The starting design is an 88-residue minibinder that lays one strand along the edge of a sheet in its target, a DUF4442 domain-containing protein from an Acidobacteriota bacterium. All structures and effects described here are model-based predictions, and none has been tested experimentally.

Target sequence: MYIGALVVGAEVAAGLMAWRRIDESGVPINLLFKDIRGDFLRRPDADVFFTCTEGKEIDRLVEKAAETGERQEMPLNIIVTVPSTAGDDPVARFTMTLTIKKK

Starting binder sequence: DDKWVLVKVKIEKGKDGPIVTVVFKKEKKIDLKKFKAYLKEAIKNGNLNKSELKYLKLSHRILAKINMTEKEAEEVEKVYEEVLKEMQ

Predicted starting complex, target first:
Amino acid sequence: MYIGALVVGAEVAAGLMAWRRIDESGVPINLLFKDIRGDFLRRPDADVFFTCTEGKEIDRLVEKAAETGERQEMPLNIIVTVPSTAGDDPVARFTMTLTIKKK
Amino acid sequence: DDKWVLVKVKIEKGKDGPIVTVVFKKEKKIDLKKFKAYLKEAIKNGNLNKSELKYLKLSHRILAKINMTEKEAEEVEKVYEEVLKEMQ
Repeated sequence: MYIGALVVGAEVAAGLMAWRRIDESGVPINLLFKDIRGDFLRRPDADVFFTCTEGKEIDRLVEKAAETGERQEMPLNIIVTVPSTAGDDPVARFTMTLTIKKK
Repeated sequence: DDKWVLVKVKIEKGKDGPIVTVVFKKEKKIDLKKFKAYLKEAIKNGNLNKSELKYLKLSHRILAKINMTEKEAEEVEKVYEEVLKEMQ
């Protein structure tokens, strides 16, 4: 069941980034993940880190959704690492399509 | 046995915008007291807000179904609820 846990971790990393920016915008925006793809490279055997670095792109996406009222979408990349045993080498990668629209 | 427990969320300013890091730890036993202290500190220092804590609580329900006993899941959920109640 560790695969399911990895999916949850990836979803939290991507979702929190988007959720915070939407909250800060003050604009009511619906947030969904349209799809998810995962590449599982190595079984995690220690503490697992899920990192999403596309905050700037998400900021632009939220601004555009708020300004236009039209649905905006982008893929988000989440890198999964186990620094203690694999360093910076990914143990998994996820792509999740963020889709948002002004309410 | 062993379970994956969300122990940390870090949202920090990176060179090209915010970076979110989520940390899961493999634990044999969930330290509820330590987890509650973490959430309170994260709220106090602005690292997490109320809506994010609610989001984490919903994510916990999914993680719990695949990863822990019903009792453990309930105990962790109560921690989230207690912290959210204190923010009112």

The binder's second strand pairs backbone to backbone with target V48, F50 and C52, through V20, V22 and F24. Side chains from both its strands and its second helix cover the target helix running from G4 to R20. Each variant is compared with the parent sequence, meaning the best design so far, and replacements always refer to the binder.

Variant S51->L with L63->F, scored against the target, shows essentially no change in predicted affinity. Both positions lie in the second helix. Leucine gives up the hydrogen bonds that S51 makes to target W19, while phenylalanine keeps the contacts of L63 with target A5 and V8. The separate effects are unknown, and the parent sequence stays.

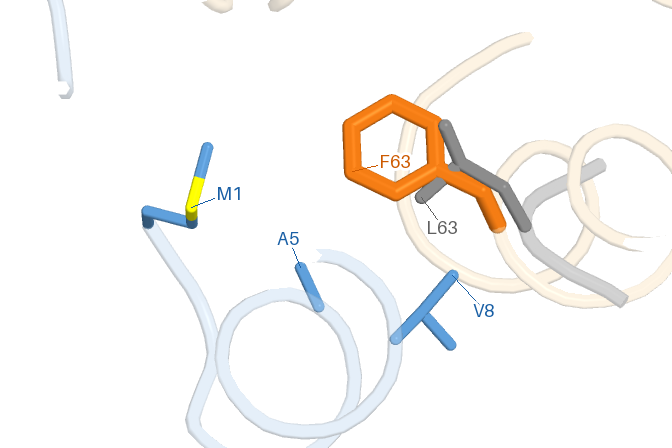
L63->F beside target M1, A5 and V8, with the old side chain in gray, the new one in orange and target residues in blue. The close-ups each come from a single predicted structure, whose polar contacts are dashed; the text follows the consensus of the predictions, so the two can differ.

I62->E is predicted to improve binding greatly. Isoleucine in the second helix packs against target V8, which glutamate hardly reaches. Nearby, binder Y55 shifts its hydrogen bond to the backbone of target E11. A polar residue may suit this site at the margin of the interface, though the contacts do not explain so large a gain. This variant becomes the parent sequence.

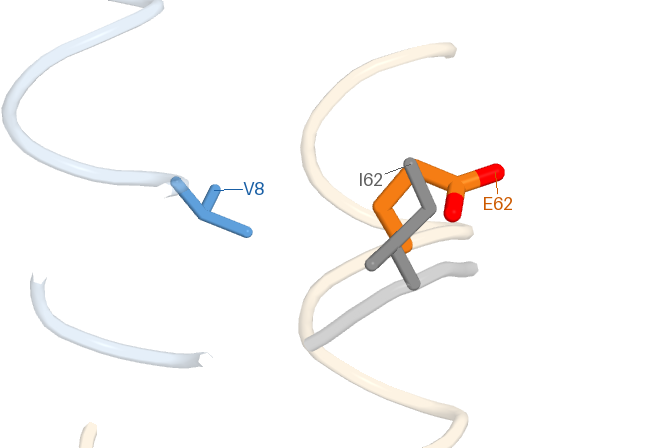
I62->E beside target V8.

For the N67->M variant, the computed verdict is strongly detrimental. The loop asparagine has no lasting contact with the target, whereas methionine reaches target Y2 and A5. Meanwhile binder F24 loses target V8, so the new contact may come at the expense of existing packing. We keep N67.

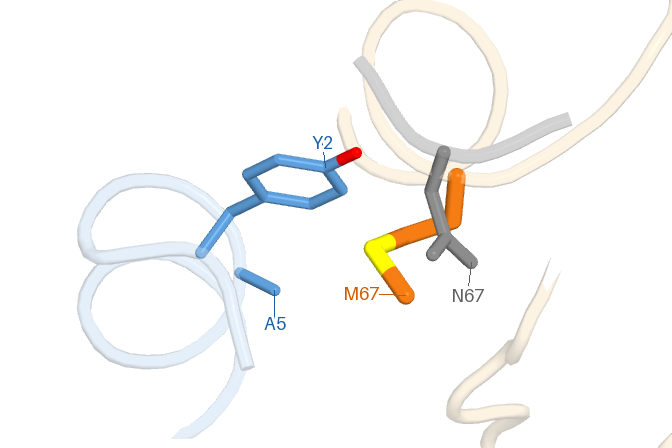
N67->M beside target Y2 and A5.

Variant F24->K brings a large loss in predicted affinity. In the parent sequence, this second-strand ring sits among target M1, V8, G9 and F50, while its backbone pairs with target V48. With lysine, the binder cannot be placed reliably on the target. A charge is probably poorly tolerated in such nonpolar surroundings.

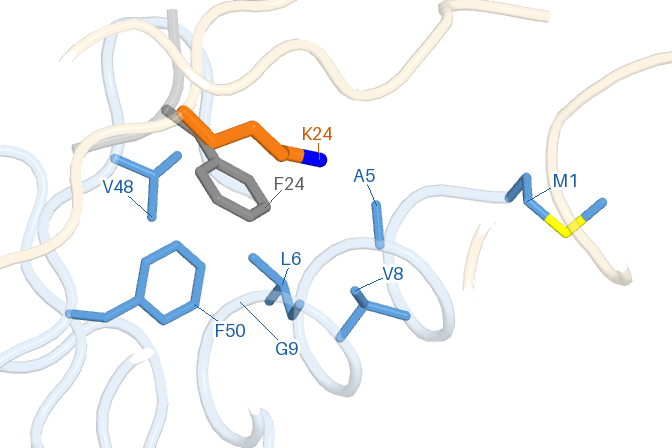
F24->K among target M1, V8, G9, V48 and F50.

W4->R together with F24->S is expected to weaken binding severely. W4, on the first strand, normally covers target M1, A46 and V48, close to the patch filled by F24. With both aromatic rings gone, there is again no dependable bound arrangement. Lost nonpolar packing is the likely cause, although we cannot divide the blame.

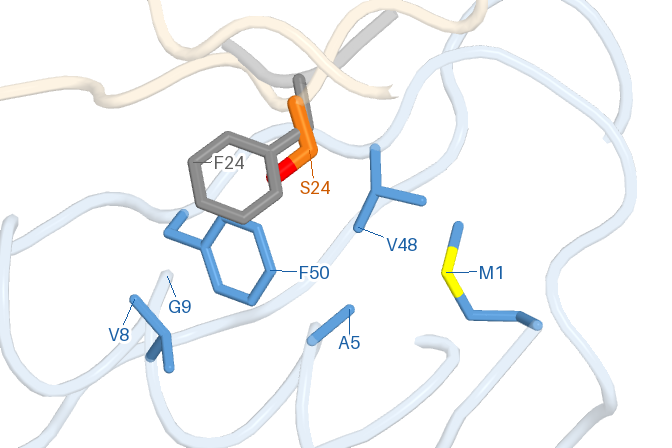
F24->S among target M1, V8, G9, V48 and F50.

The verdict on L48->Y is that it is highly detrimental to predicted binding. Leucine and tyrosine alike only graze target R20 from this loop position, so the contacts leave the loss unexplained. The parent sequence keeps its leucine.

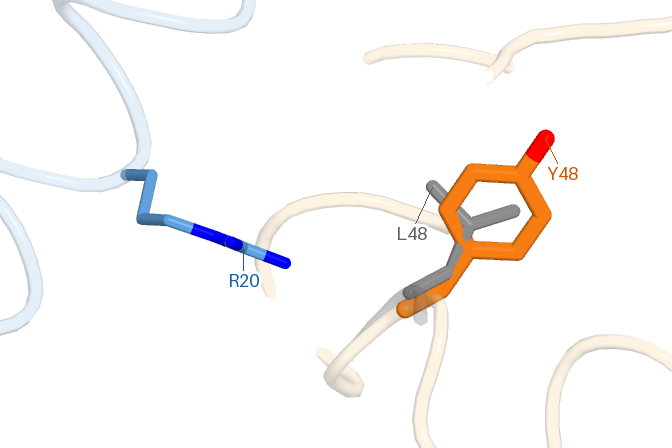
L48->Y beside target R20.

Variant S59->K yields a gain in computed affinity. The short serine in the second helix scarcely reaches target V8 and V12. Lysine packs against target E11 and V12 and forms a salt bridge with E11, an apparently good use of its long carbon chain and charged tip. Binder E62 now lies near target E11 too, and the lysine may ease their repulsion. The replacement joins the parent sequence.

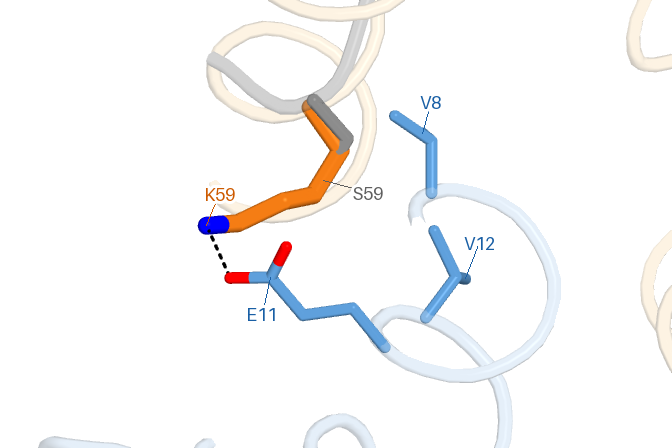
S59->K beside target V8, E11 and V12.

K26->R combined with E52->M improves predicted binding. At position 26, on the second strand, either side chain only brushes target D47. In the second helix, methionine gives up the salt bridge between E52 and target R20 but still packs on target L16 and R20. It may be a better partner for the leucine and for the arginine's carbon chain, but neither replacement is tested alone. Both are carried forward.

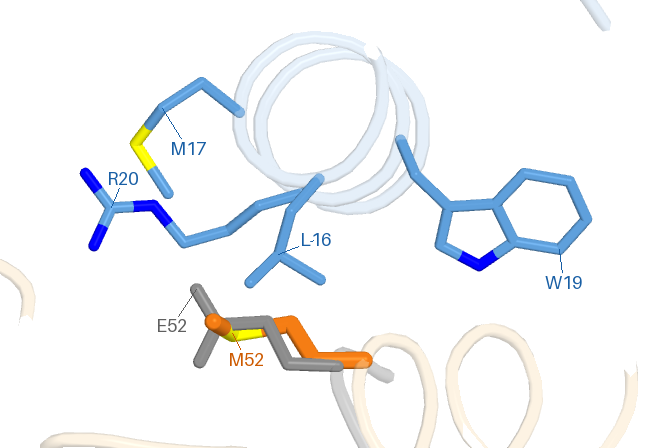
E52->M beside target L16, M17, W19 and R20.

Next comes P18->A with I66->L, and the modelled verdict is detrimental. At the start of the second strand, alanine keeps the backbone hydrogen bond to target G55 and the contact with target M17, but loses proline's packing on G55. In the second helix, leucine touches target G4 and A5 just as isoleucine does. Either replacement could contribute, and neither is kept.

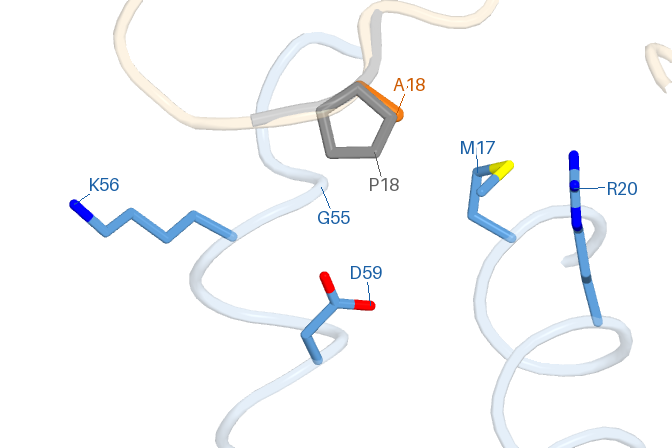
P18->A near target M17, G55 and K56.

Variant V22->T with L56->V shows a loss in predicted affinity. Threonine preserves the strand pairing with target F50 and the contact with target A13, but loses valine's packing on target V12 and F50. Its hydroxyl is plausibly a poor match for this nonpolar site. In the second helix, V56 gains packing on target L16, while binder S51 loses its hydrogen bonds to target W19, so the cause remains uncertain.

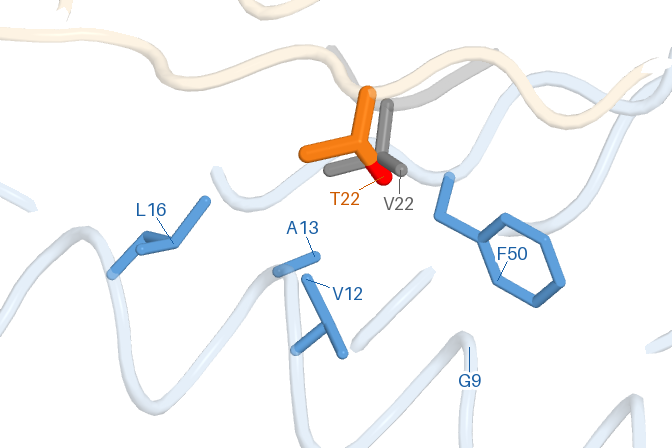
V22->T among target V12, A13 and F50.

W4->Y is predicted to weaken binding sharply. Tyrosine still touches target M1 and V48 but no longer covers target A46. Binder R26 picks up contacts with that target loop, while binder D16 loses its backbone hydrogen bond to target K56. The site seems to need the broader double ring of tryptophan, which we retain.

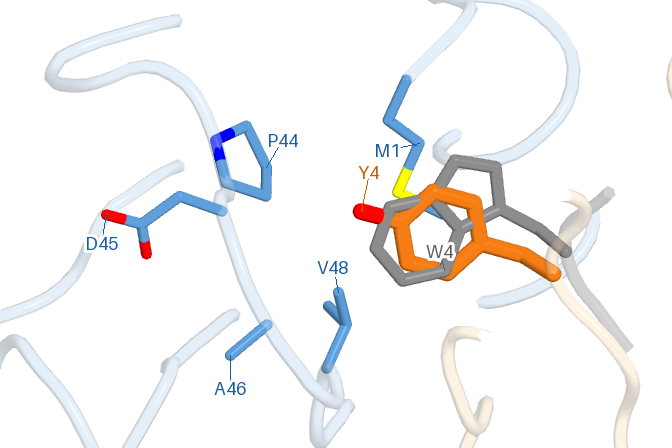
W4->Y beside target M1, A46 and V48.

Scored on its own, L63->F earns a strongly detrimental prediction. The ring adds target V8 to leucine's contact with target A5, but binder V22 loses its packing on target F50, F24 on target G9, and I11 on target M17. The extra bulk may push the strands out of position. Recall that this replacement made no net difference alongside S51->L in the starting design, so its effect appears to depend on the surrounding sequence.

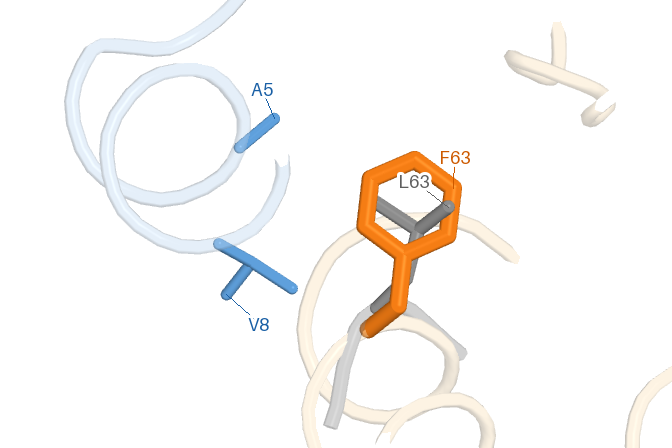
L63->F beside target A5 and V8.

Variant I66->L, this time alone, gives a loss in computed affinity. Leucine keeps target G4 but loses target A5, suggesting that isoleucine's branching fits this spot better. Shape cannot be read from that contact alone, since it survived in the earlier pair. This replacement could also account for that pair's loss without any help from P18->A.

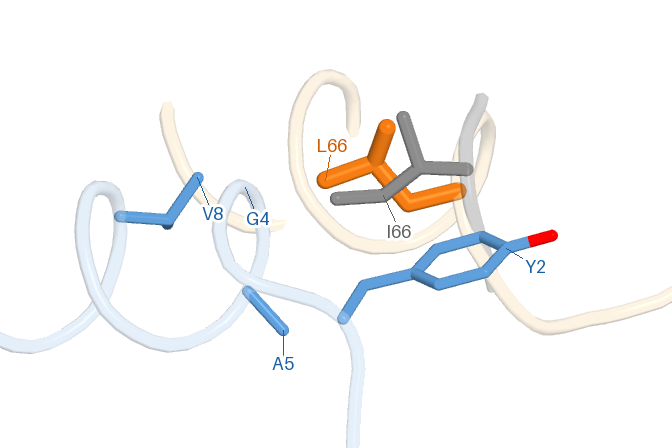
I66->L beside target G4 and A5.

D16->T has no appreciable effect on predicted binding. The backbone hydrogen bond from this loop to target K56 disappears, and threonine makes only glancing contact with target T53, K56 and E57. That peripheral bond appears dispensable, but with nothing gained the parent sequence stands.

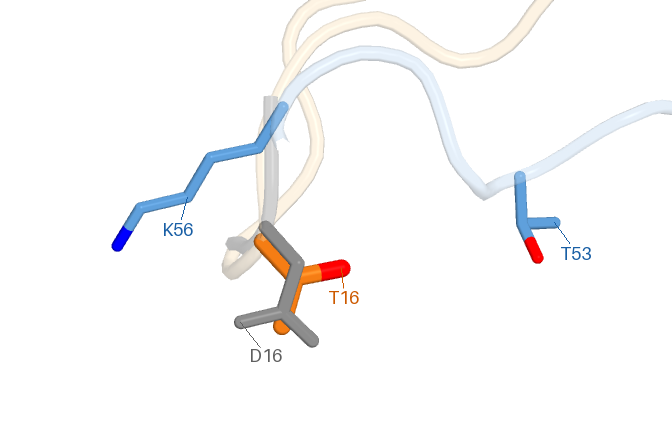
D16->T beside target T53 and K56.

For Y55->M, the predicted verdict is detrimental. From the second helix, tyrosine lies across target G15, L16 and W19 and hydrogen-bonds to the backbone of target E11. Methionine keeps only W19, probably because it offers neither a flat ring nor a hydroxyl. We keep Y55.

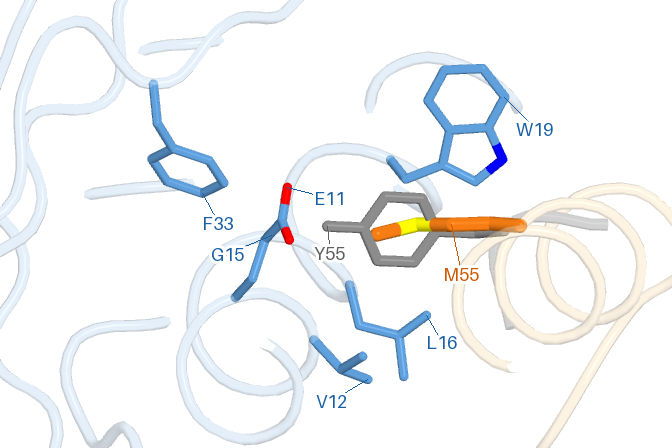
Y55->M beside target E11, G15, L16 and W19.

Variant W4->Y with I19->T produces a loss in modelled affinity. Tyrosine again fails to cover target A46. On the second strand, threonine retains isoleucine's contact with target T53, and nearby binder T21 gains a hydrogen bond to target T51. The loss is milder than with W4->Y alone, which hints at partial compensation, but the parent sequence remains ahead.

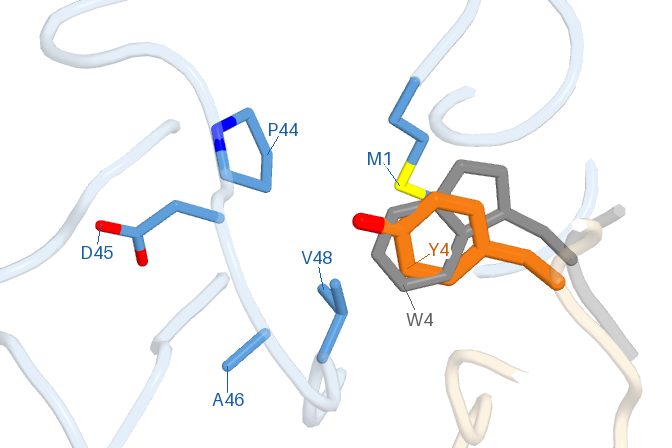
W4->Y beside target M1, A46 and V48.

P18->Y is expected to weaken binding. Like alanine before it, tyrosine keeps target M17 and the backbone bond to target G55 but loses the packing on G55. Since neither a smaller nor a larger side chain reproduces that contact, proline's compact, rigid ring may be what suits the position.

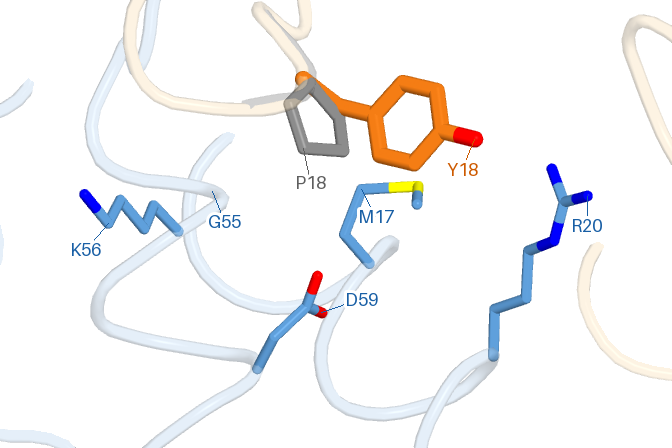
P18->Y near target M17, G55 and K56.

The best design overall carries I62->E, S59->K, K26->R and E52->M. It is predicted to bind far better than the starting design, and its interface is modelled with confidence.

Final binder sequence: DDKWVLVKVKIEKGKDGPIVTVVFKREKKIDLKKFKAYLKEAIKNGNLNKSMLKYLKLKHRELAKINMTEKEAEEVEKVYEEVLKEMQ

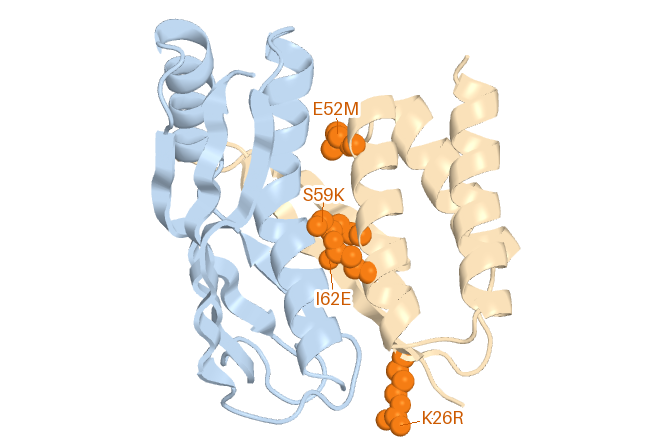
The final complex, with the target in pale blue, the binder in pale orange and the side chains that differ from the start as orange spheres.

For this target, the predictions favor a binder strand paired with target V48, F50 and C52, with large aromatic side chains at its end: F24 against target M1, G9 and F50, and the neighboring W4 over target M1, A46 and V48. They support proline at binder position 18 and, less directly, nonpolar valine at 22. Along the target helix, they favor binder Y55 for its ring and hydroxyl, K59 for its salt bridge to target E11, glutamate over isoleucine at 62, and the close fit of L63 and I66 near target A5. Methionine at 52 suits target L16 and R20, at least in company with R26. The changes to avoid are a charge at binder position 24, a smaller ring at 4, and added bulk at 48, 63 or 67, even where that bulk creates a new contact.